Designing a minibinder against nucleoid-associated protein DC005_00350

The target is the bacterial nucleoid-associated protein DC005_00350, or possibly one domain of it. Its site is mostly helical, bringing together stretches from both ends of the chain and a short loop.

The target sequence is MADPHPLQGLLRQAQEMQKRLKALQEEAARERVEGSAGGGLVRVIATAGQEIVQLQIDPSLIDPADPELLADLIASACNDALRKGRDLLQAKMGSATSGLDLSKLTSLFGG

The starting binder, 80 residues long, meets the site with two helices and reads SEEEEEEEIEELEEQLERVREFRRMFSRFADNLRELARKYVKDPEEQEKYIKKIDEIERNVNEILDGMEANIKRRKRLLQ

A model of the two together, with the target as the first chain:
């Protein structure tokens, strides 16, 4: 019975719209931010998707007699970078409203 | 400046409305797909597979829209 082509075709278009939105989110999540601590002695590059990409530690902080200071500054710089990444992802996704294709939905629905 | 903040608030409100309109329209599109599945897919087990897939797609889309809406509302709040 059935002509599955109309349902399957429309379902494919719904999946494509979901995939496009996911791609926008993933693209925004790859953007990079920089956090820091200790006046810049520790710098962290992270992604908006909450991955640490790089740590840069000033050699003056590498002191076997005081490993706690280094660890504290690393944690602070990481948290700073991850917070900035969350803010960036949210801002990019909020401003990506033009990627919400209302006219395609209208054409699929007839209005 | 106060003028720049007012313009940014207006832009955020437009973005928020676009997210809400897209959510509403996509929900109606998903409802239409469910109606088509119920009407044209006679095998109950196969029909349920279509319904579950449509539900999954709508849930995934809504999660993304929820994030967009939350961010726009947060940015608006920070300007007020």
């Amino acid at each position: 019975m059935a002509d599955p082509h109309p349902l399957q075709g429309l379902l494919r278009q719904a999946q494509e719209m979901q995939k496009r939105l996911k791609a926008l989110q993933e693209e925004a999540a790859r953007e990079r931010v920089e956090g820091s601590a200790g006046g810049g002695l520790v710098r962290v590059i992270a992604t908006a998707g909450q991955e640490i990409v790089q740590l840069q530690i000033d050699p003056s902080l590498i002191d076997p007699a005081d490993p706690e200071l280094l660890a504290d500054l690393i944690a602070s710089a990481c948290n700073d970078a991850l917070r900035k990444g969350r803010d960036l992802l949210q801002a990019k996704m909020g401003s990506a409203t033009s990627g919400l294709d209302l006219s395609k939905l209208t054409s699929l629905f007839g209005g | 400046s106060e003028e720049e903040e007012e313009e940014e608030i207006e832009e955020l409100e437009e973005q928020l409305e676009r997210v809400r309109e897209f959510r509403r329209m996509f929900s109606r599109f998903a409802d239409n797909l469910r109606e088509l599945a119920r009407k044209y897919v006679k095998d109950p087990e196969e029909q349920e597979k279509y319904i579950k897939k449509i539900d999954e797609i709508e849930r995934n889309v809504n999660e993304i829209l929820d994030g967009m809406e939350a961010n726009i509302k947060r940015r608006k709040r920070l300007l007020q």

Every structure and every change in binding here comes from computation, not from measurement. Each design makes substitutions in the binder and is compared with the baseline, the best design so far.

What happens with K53L, in the binder's second helix? The prediction is essentially unchanged, so the baseline stays. Lys53 lies against the target's Leu11 and Gln15, whereas leucine keeps only Leu11. Neither the positive charge nor the reach to Gln15 seems essential.

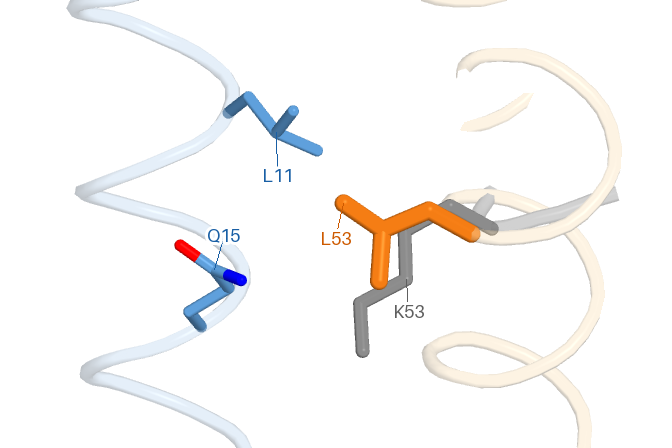
K53L beside target Leu11 and Gln15, with the old side chain gray, the new one orange and target residues blue. Only one of the repeated predictions is pictured each time, with dashes for its possible hydrogen bonds; some don't hold up in repeat predictions, and the text doesn't count them.

How does R74G, further along that helix, fare? It ties in silico and is not kept. Arg74 only grazes the target's Gln90, and glycine makes no lasting contact, so there is apparently little to lose. Elsewhere, binder Phe26 picks up target Ala14.

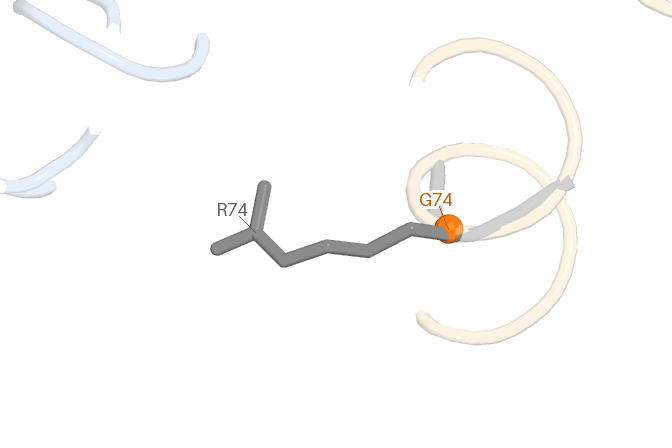
R74G with the old binder laid onto the new pose, and no target residue near enough to draw.

What about L33A+Y40W, both in the first helix? The predicted effect is strongly negative, and the pair is dropped. Leu33 rests on the target's Leu10 and Leu11, while alanine merely brushes Leu7. Tyr40 hardly reaches target Ala2, and tryptophan finds no stable partner. Binder Arg18 and Val19 also lose contacts with target Leu100. Stripping a greasy side chain from a leucine patch is the likelier cause, although the two substitutions are not tested separately.

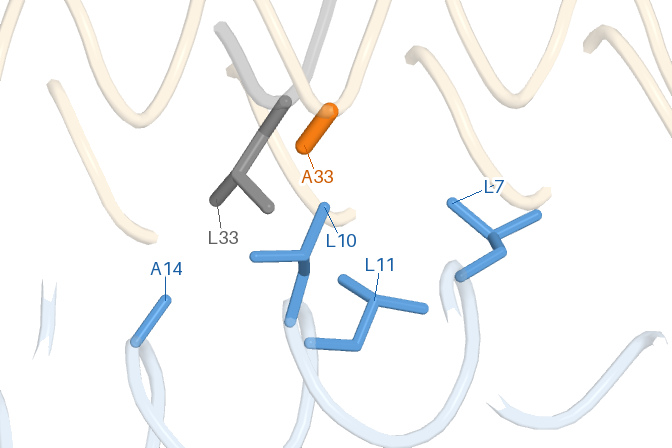
L33A with target Leu7, Leu10, Leu11 and Ala14.

Where does I57T+I64M, in the second helix, land? It comes out far behind in the prediction and is discarded. In the baseline, Ile57 covers the target's Leu11, Ala14 and Gln15, and Ile64 meets Leu21 and Lys22. The new design cannot be placed reliably, so its contacts are unknown. Threonine brings a hydroxyl to a largely nonpolar spot, and methionine replaces a compact branch with a flexible chain; either could be responsible.

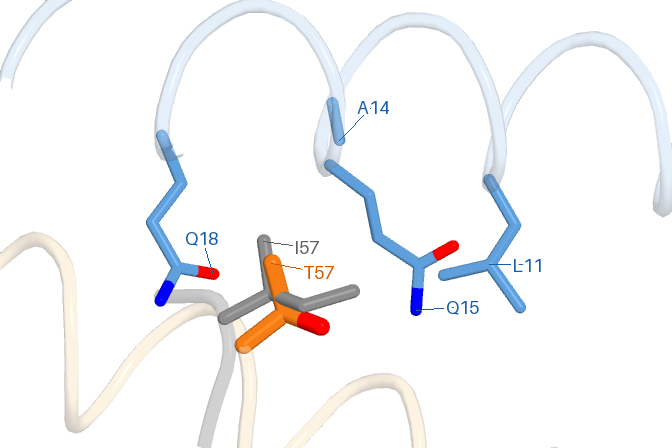
I57T with target Leu11, Ala14, Gln15 and Gln18.

What does F26M do in the first helix? It underperforms in silico, leaving the baseline in place. Phe26 sits against the target's Met17 and Leu105, but methionine only skims Leu105. Binder Arg18 and Val19 also lose contacts around target Leu100 and Leu102. Both side chains are hydrophobic, so the broad, rigid ring is probably what fills this space.

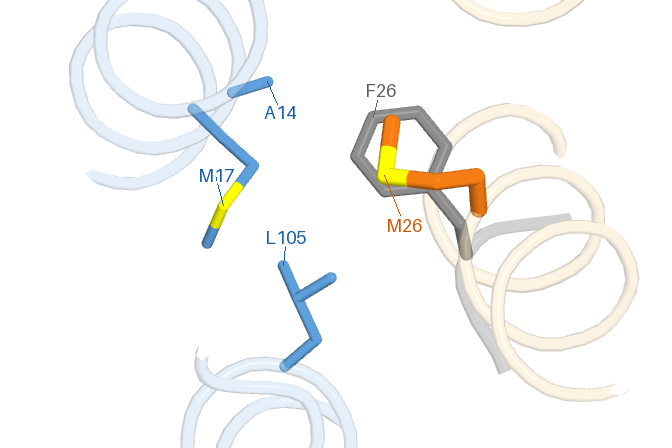
F26M with target Ala14, Met17 and Leu105.

And V19I+N71L, one substitution in each helix? This design comes out ahead in the prediction and becomes the baseline. Position 19 shifts from the target's Leu100 to Thr97. Asn71 touches target Gln90 and hydrogen-bonds to its backbone; leucine gives up that bond but spreads across Leu89, Gln90 and Met93. Binder Met25 and Phe26 gain contacts, while Leu65 and Met68 leave target Leu100. Added hydrophobic burial is a plausible explanation, though this design alone cannot divide the credit.

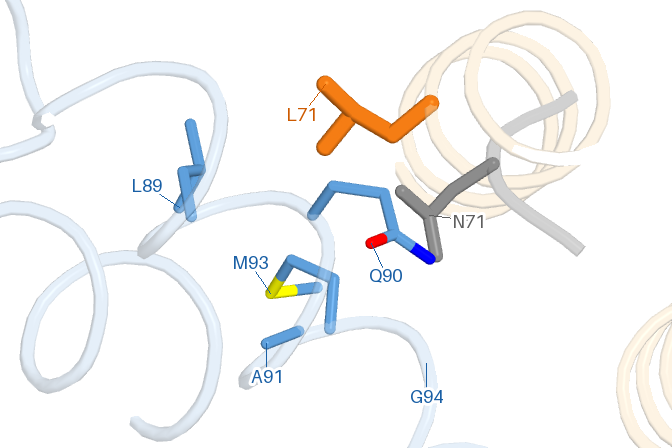
N71L with target Leu89, Gln90, Ala91, Met93 and Gly94.

How does Y50F+I64G, in the second helix, compare? It underperforms by a wide margin in silico and is set aside. Tyr50 lies along the target's Leu7, Gln8 and Leu11, with a hydrogen bond to Gln8, while Ile64 contacts Leu21 and Lys22. No trustworthy arrangement emerges for the new design. Phenylalanine lacks only a hydroxyl, whereas glycine removes a whole side chain and tends to weaken helices. That makes position 64 the stronger suspect, without proving it.

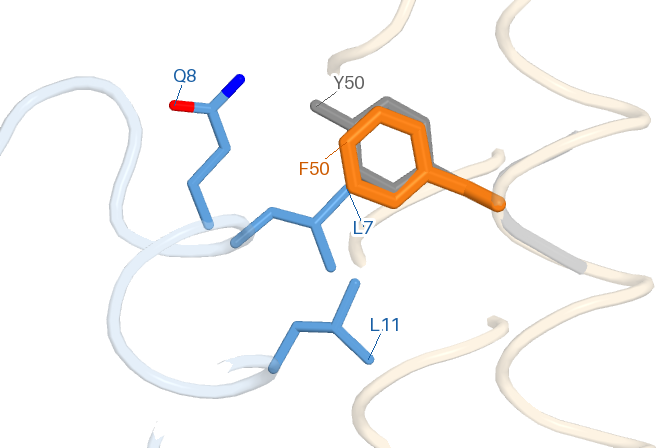
Y50F with target Leu7, Gln8 and Leu11, the variant laid onto the earlier design's pose.

What follows from L71N, which restores the original asparagine? The predicted effect is negative, so Leu71 stays. Asparagine touches the target's Arg86 and Gln90 and hydrogen-bonds to the Arg86 backbone, but abandons Leu89 and Met93. New hydrogen bonds from binder Gln15 and Arg75 to target Gln90 do not make up the difference. Because Ile19 is retained, this design isolates a benefit from Leu71, most likely its nonpolar packing.

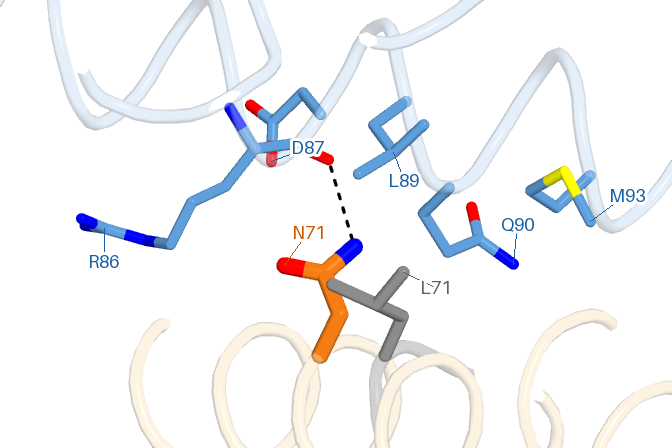
L71N with target Arg86, Asp87, Leu89, Gln90 and Met93.

What comes of G67F, one helical turn away? It outperforms the baseline in silico and takes its place. Gly67 has no lasting contact, while phenylalanine reaches the target's Gln25, Leu89 and Met93. The ring appears to fill unused space on the same patch that binder Leu71 covers. Replacing glycine may also steady the helix.

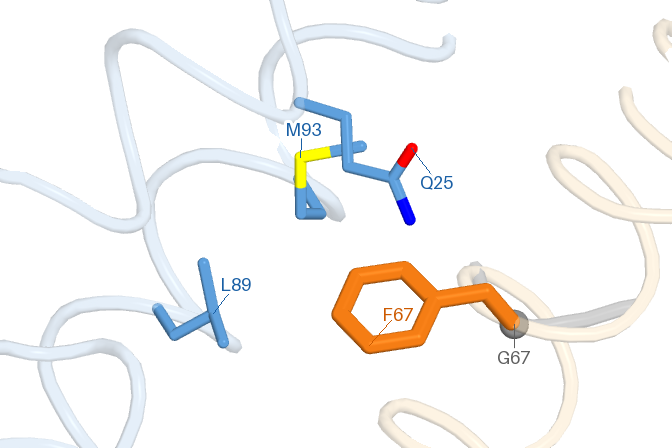
G67F with target Gln25, Leu89 and Met93.

How does I19A+F22V, in the first helix, turn out? The pair comes out behind in the prediction and is not adopted. Ile19 leans on the target's Thr97, which alanine scarcely reaches. Phe22 spans target Leu21, Leu100, Leu102 and Leu105, while valine just grazes Leu105. Polar contacts appear elsewhere, including a salt bridge from binder Arg75 to target Asp87, but apparently cannot replace the lost packing. The ring gives up more contacts, though neither substitution is isolated.

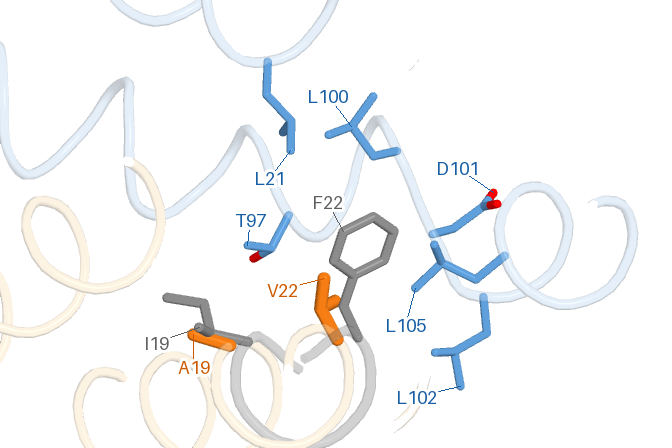
I19A+F22V with target Leu21, Thr97, Leu100, Asp101, Leu102 and Leu105.

What is the effect of R75K, near the end of the second helix? The predicted effect is neutral, and Arg75 remains. Both side chains are long and positive, and both rest on the target's Gln90, so they seem interchangeable here.

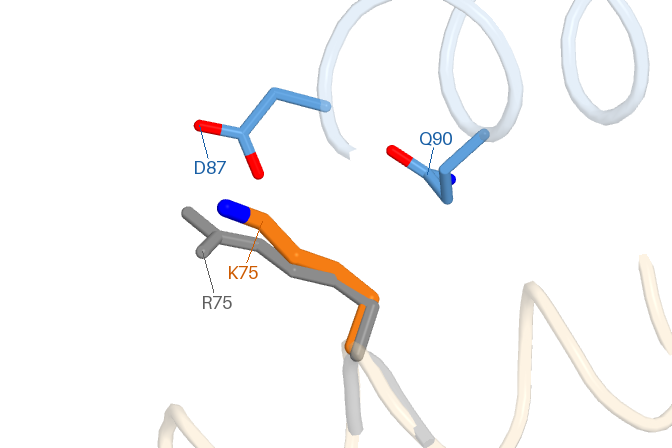
R75K with target Asp87 and Gln90.

What about I57V? It draws level in the prediction, so Ile57 is retained. Valine, one carbon shorter, keeps the target's Ala14 but loses Leu11 and Gln15. Since threonine is about the same size, the earlier setback with I57T+I64M more likely reflects polarity at 57, the substitution at 64, or both.

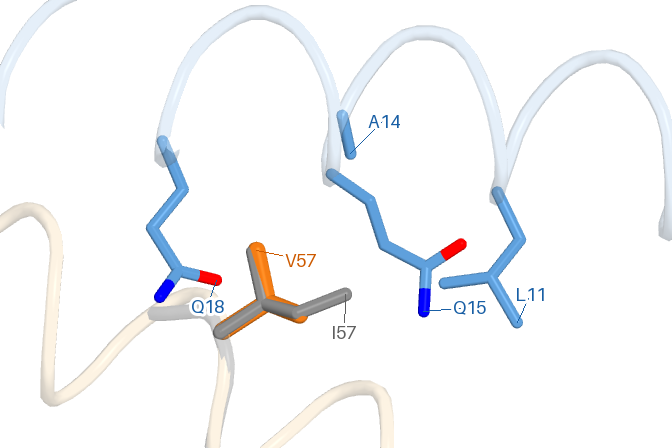
I57V with target Leu11, Ala14, Gln15 and Gln18.

How does Y50R fare? It matches the baseline in silico without replacing it. Arginine gives up tyrosine's packing on the target's Leu7, Gln8 and Leu11, along with the hydrogen bond, and instead forms a salt bridge with Asp3. Binder Phe22 also regains target Met17. These gains may offset the losses, or position 50 may simply contribute little.

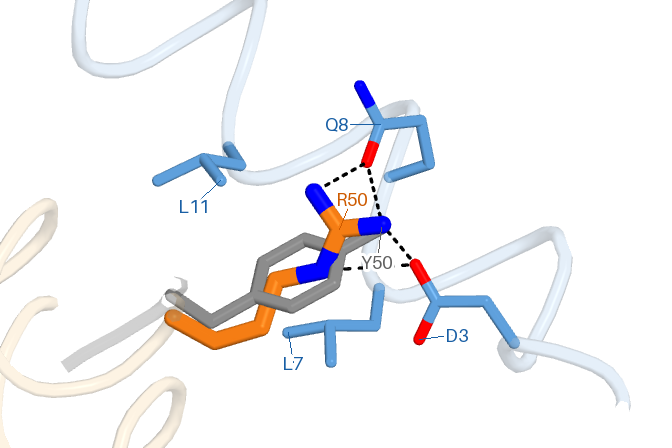
Y50R with target Asp3, Leu7, Gln8 and Leu11.

And the opposite charge, Y50D? The prediction hardly moves, and Tyr50 stays. Aspartate still touches the target's Leu7 and hydrogen-bonds to Gln8, although it loses Leu11, as do binder Leu33 and Ile57. With either charge accepted, this looks like a forgiving position, which points further toward glycine as the problem in Y50F+I64G.

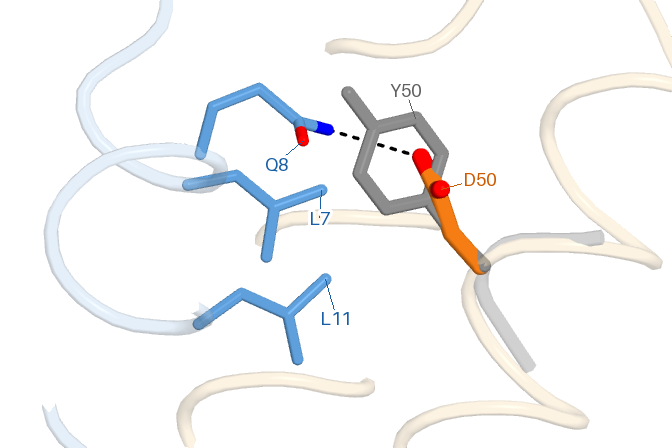
Y50D with target Leu7, Gln8 and Leu11.

What does L36M bring to the first helix? Its predicted effect is negligible, and it is not carried forward. Leu36 lightly brushes the target's Pro6, Leu7 and Leu10, and the longer methionine settles against all three. The contacts do not explain why this closer fit earns nothing.

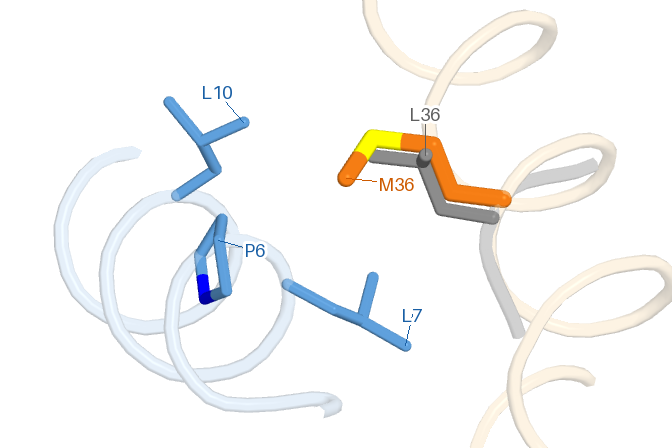
L36M with target Pro6, Leu7 and Leu10.

How does R74G behave on the present baseline? It is again a tie in silico, so Arg74 is kept. The arginine now sits near the target's Arg86, positive beside positive, and glycine removes that pairing without adding a contact. Binder Asn32 also loses target Phe109. Any repulsion may be mild, or its relief may be cancelled by glycine's cost to the helix.

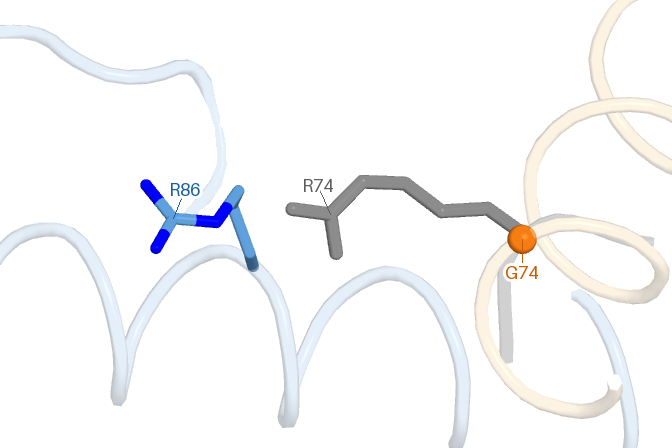
R74G with target Arg86.

Where does F26Y land? It comes out even in the prediction, and Phe26 remains. Tyrosine preserves the contacts with the target's Ala14, Met17 and Leu105 and adds a hydrogen bond to the Ala14 backbone. Taken with F26M, this suggests that the ring is what counts; the hydroxyl's bond may only repay the cost of taking it out of water.

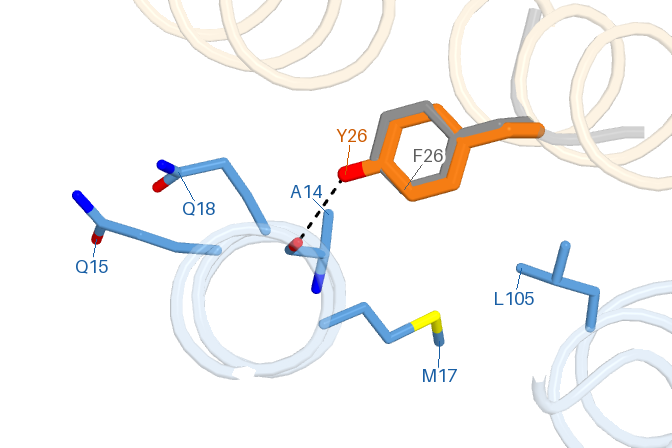
F26Y with target Ala14, Gln15, Met17, Gln18 and Leu105.

What happens with I72L, in the second helix? The predicted effect is about nil, and the baseline stands. Ile72 rests on the target's Gly94, whereas leucine makes only glancing contact with Gln90, Gly94 and Thr97. Binder Tyr40 also picks up target His5. The exact branching at 72 seems to matter little.

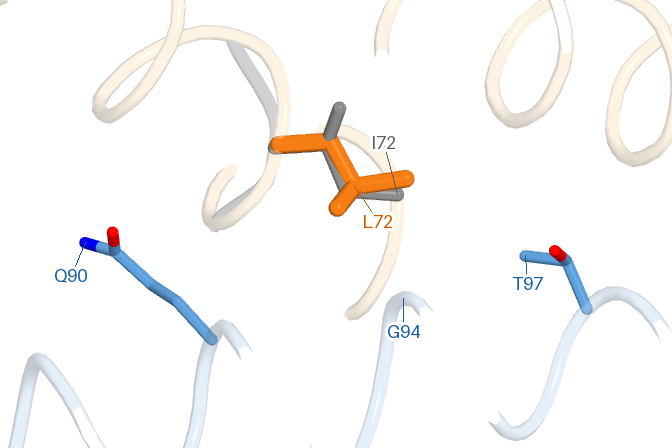
I72L with target Gln90, Gly94 and Thr97.

The best design overall carries V19I+G67F+N71L. It comes out far ahead of the starting binder in the prediction, and its interface is modelled with confidence. Its sequence is SEEEEEEEIEELEEQLERIREFRRMFSRFADNLRELARKYVKDPEEQEKYIKKIDEIERNVNEILDFMEALIKRRKRLLQ

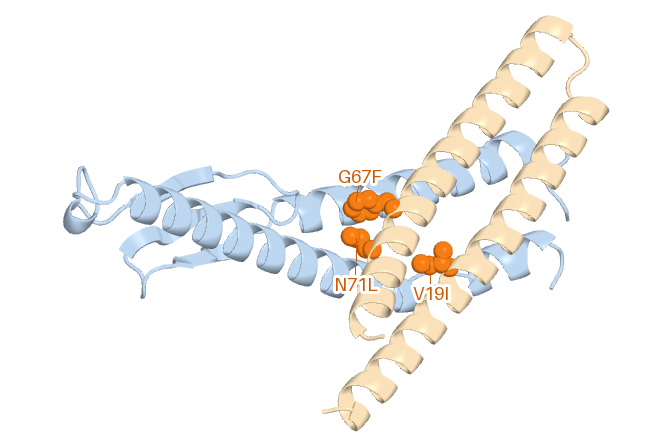
The whole final complex, with the target pale blue, the binder pale orange and side chains that differ from the start as orange spheres.

What, then, does this target want from a binder? The predictions favor broad hydrophobic coverage from both helices. On the first, they favor an aromatic ring at binder position 26, against the target's Ala14, Met17 and Leu105. They also support keeping binder Phe22 among the target's leucines, Leu33 on target Leu10 and Leu11, and Ile19 on target Thr97, though that evidence comes from paired substitutions. Binder Phe29 contacts target Leu10, Ala14, Leu105, Leu108 and Phe109, but is never varied.

On the second helix, the clearest predicted gains come from phenylalanine at 67 and leucine at 71, which share the target's Leu89 and Met93. Binder position 57 accepts isoleucine or valine, and Ile64 is best left alone, since both designs that alter it fall far behind. Binder positions 36, 50, 53, 72, 74 and 75 tolerate the replacements tried. The predictions discourage shrinking the main hydrophobic side chains or trading their packing for polar contacts, and an added hydrogen bond or salt bridge is not by itself a reason to expect tighter binding.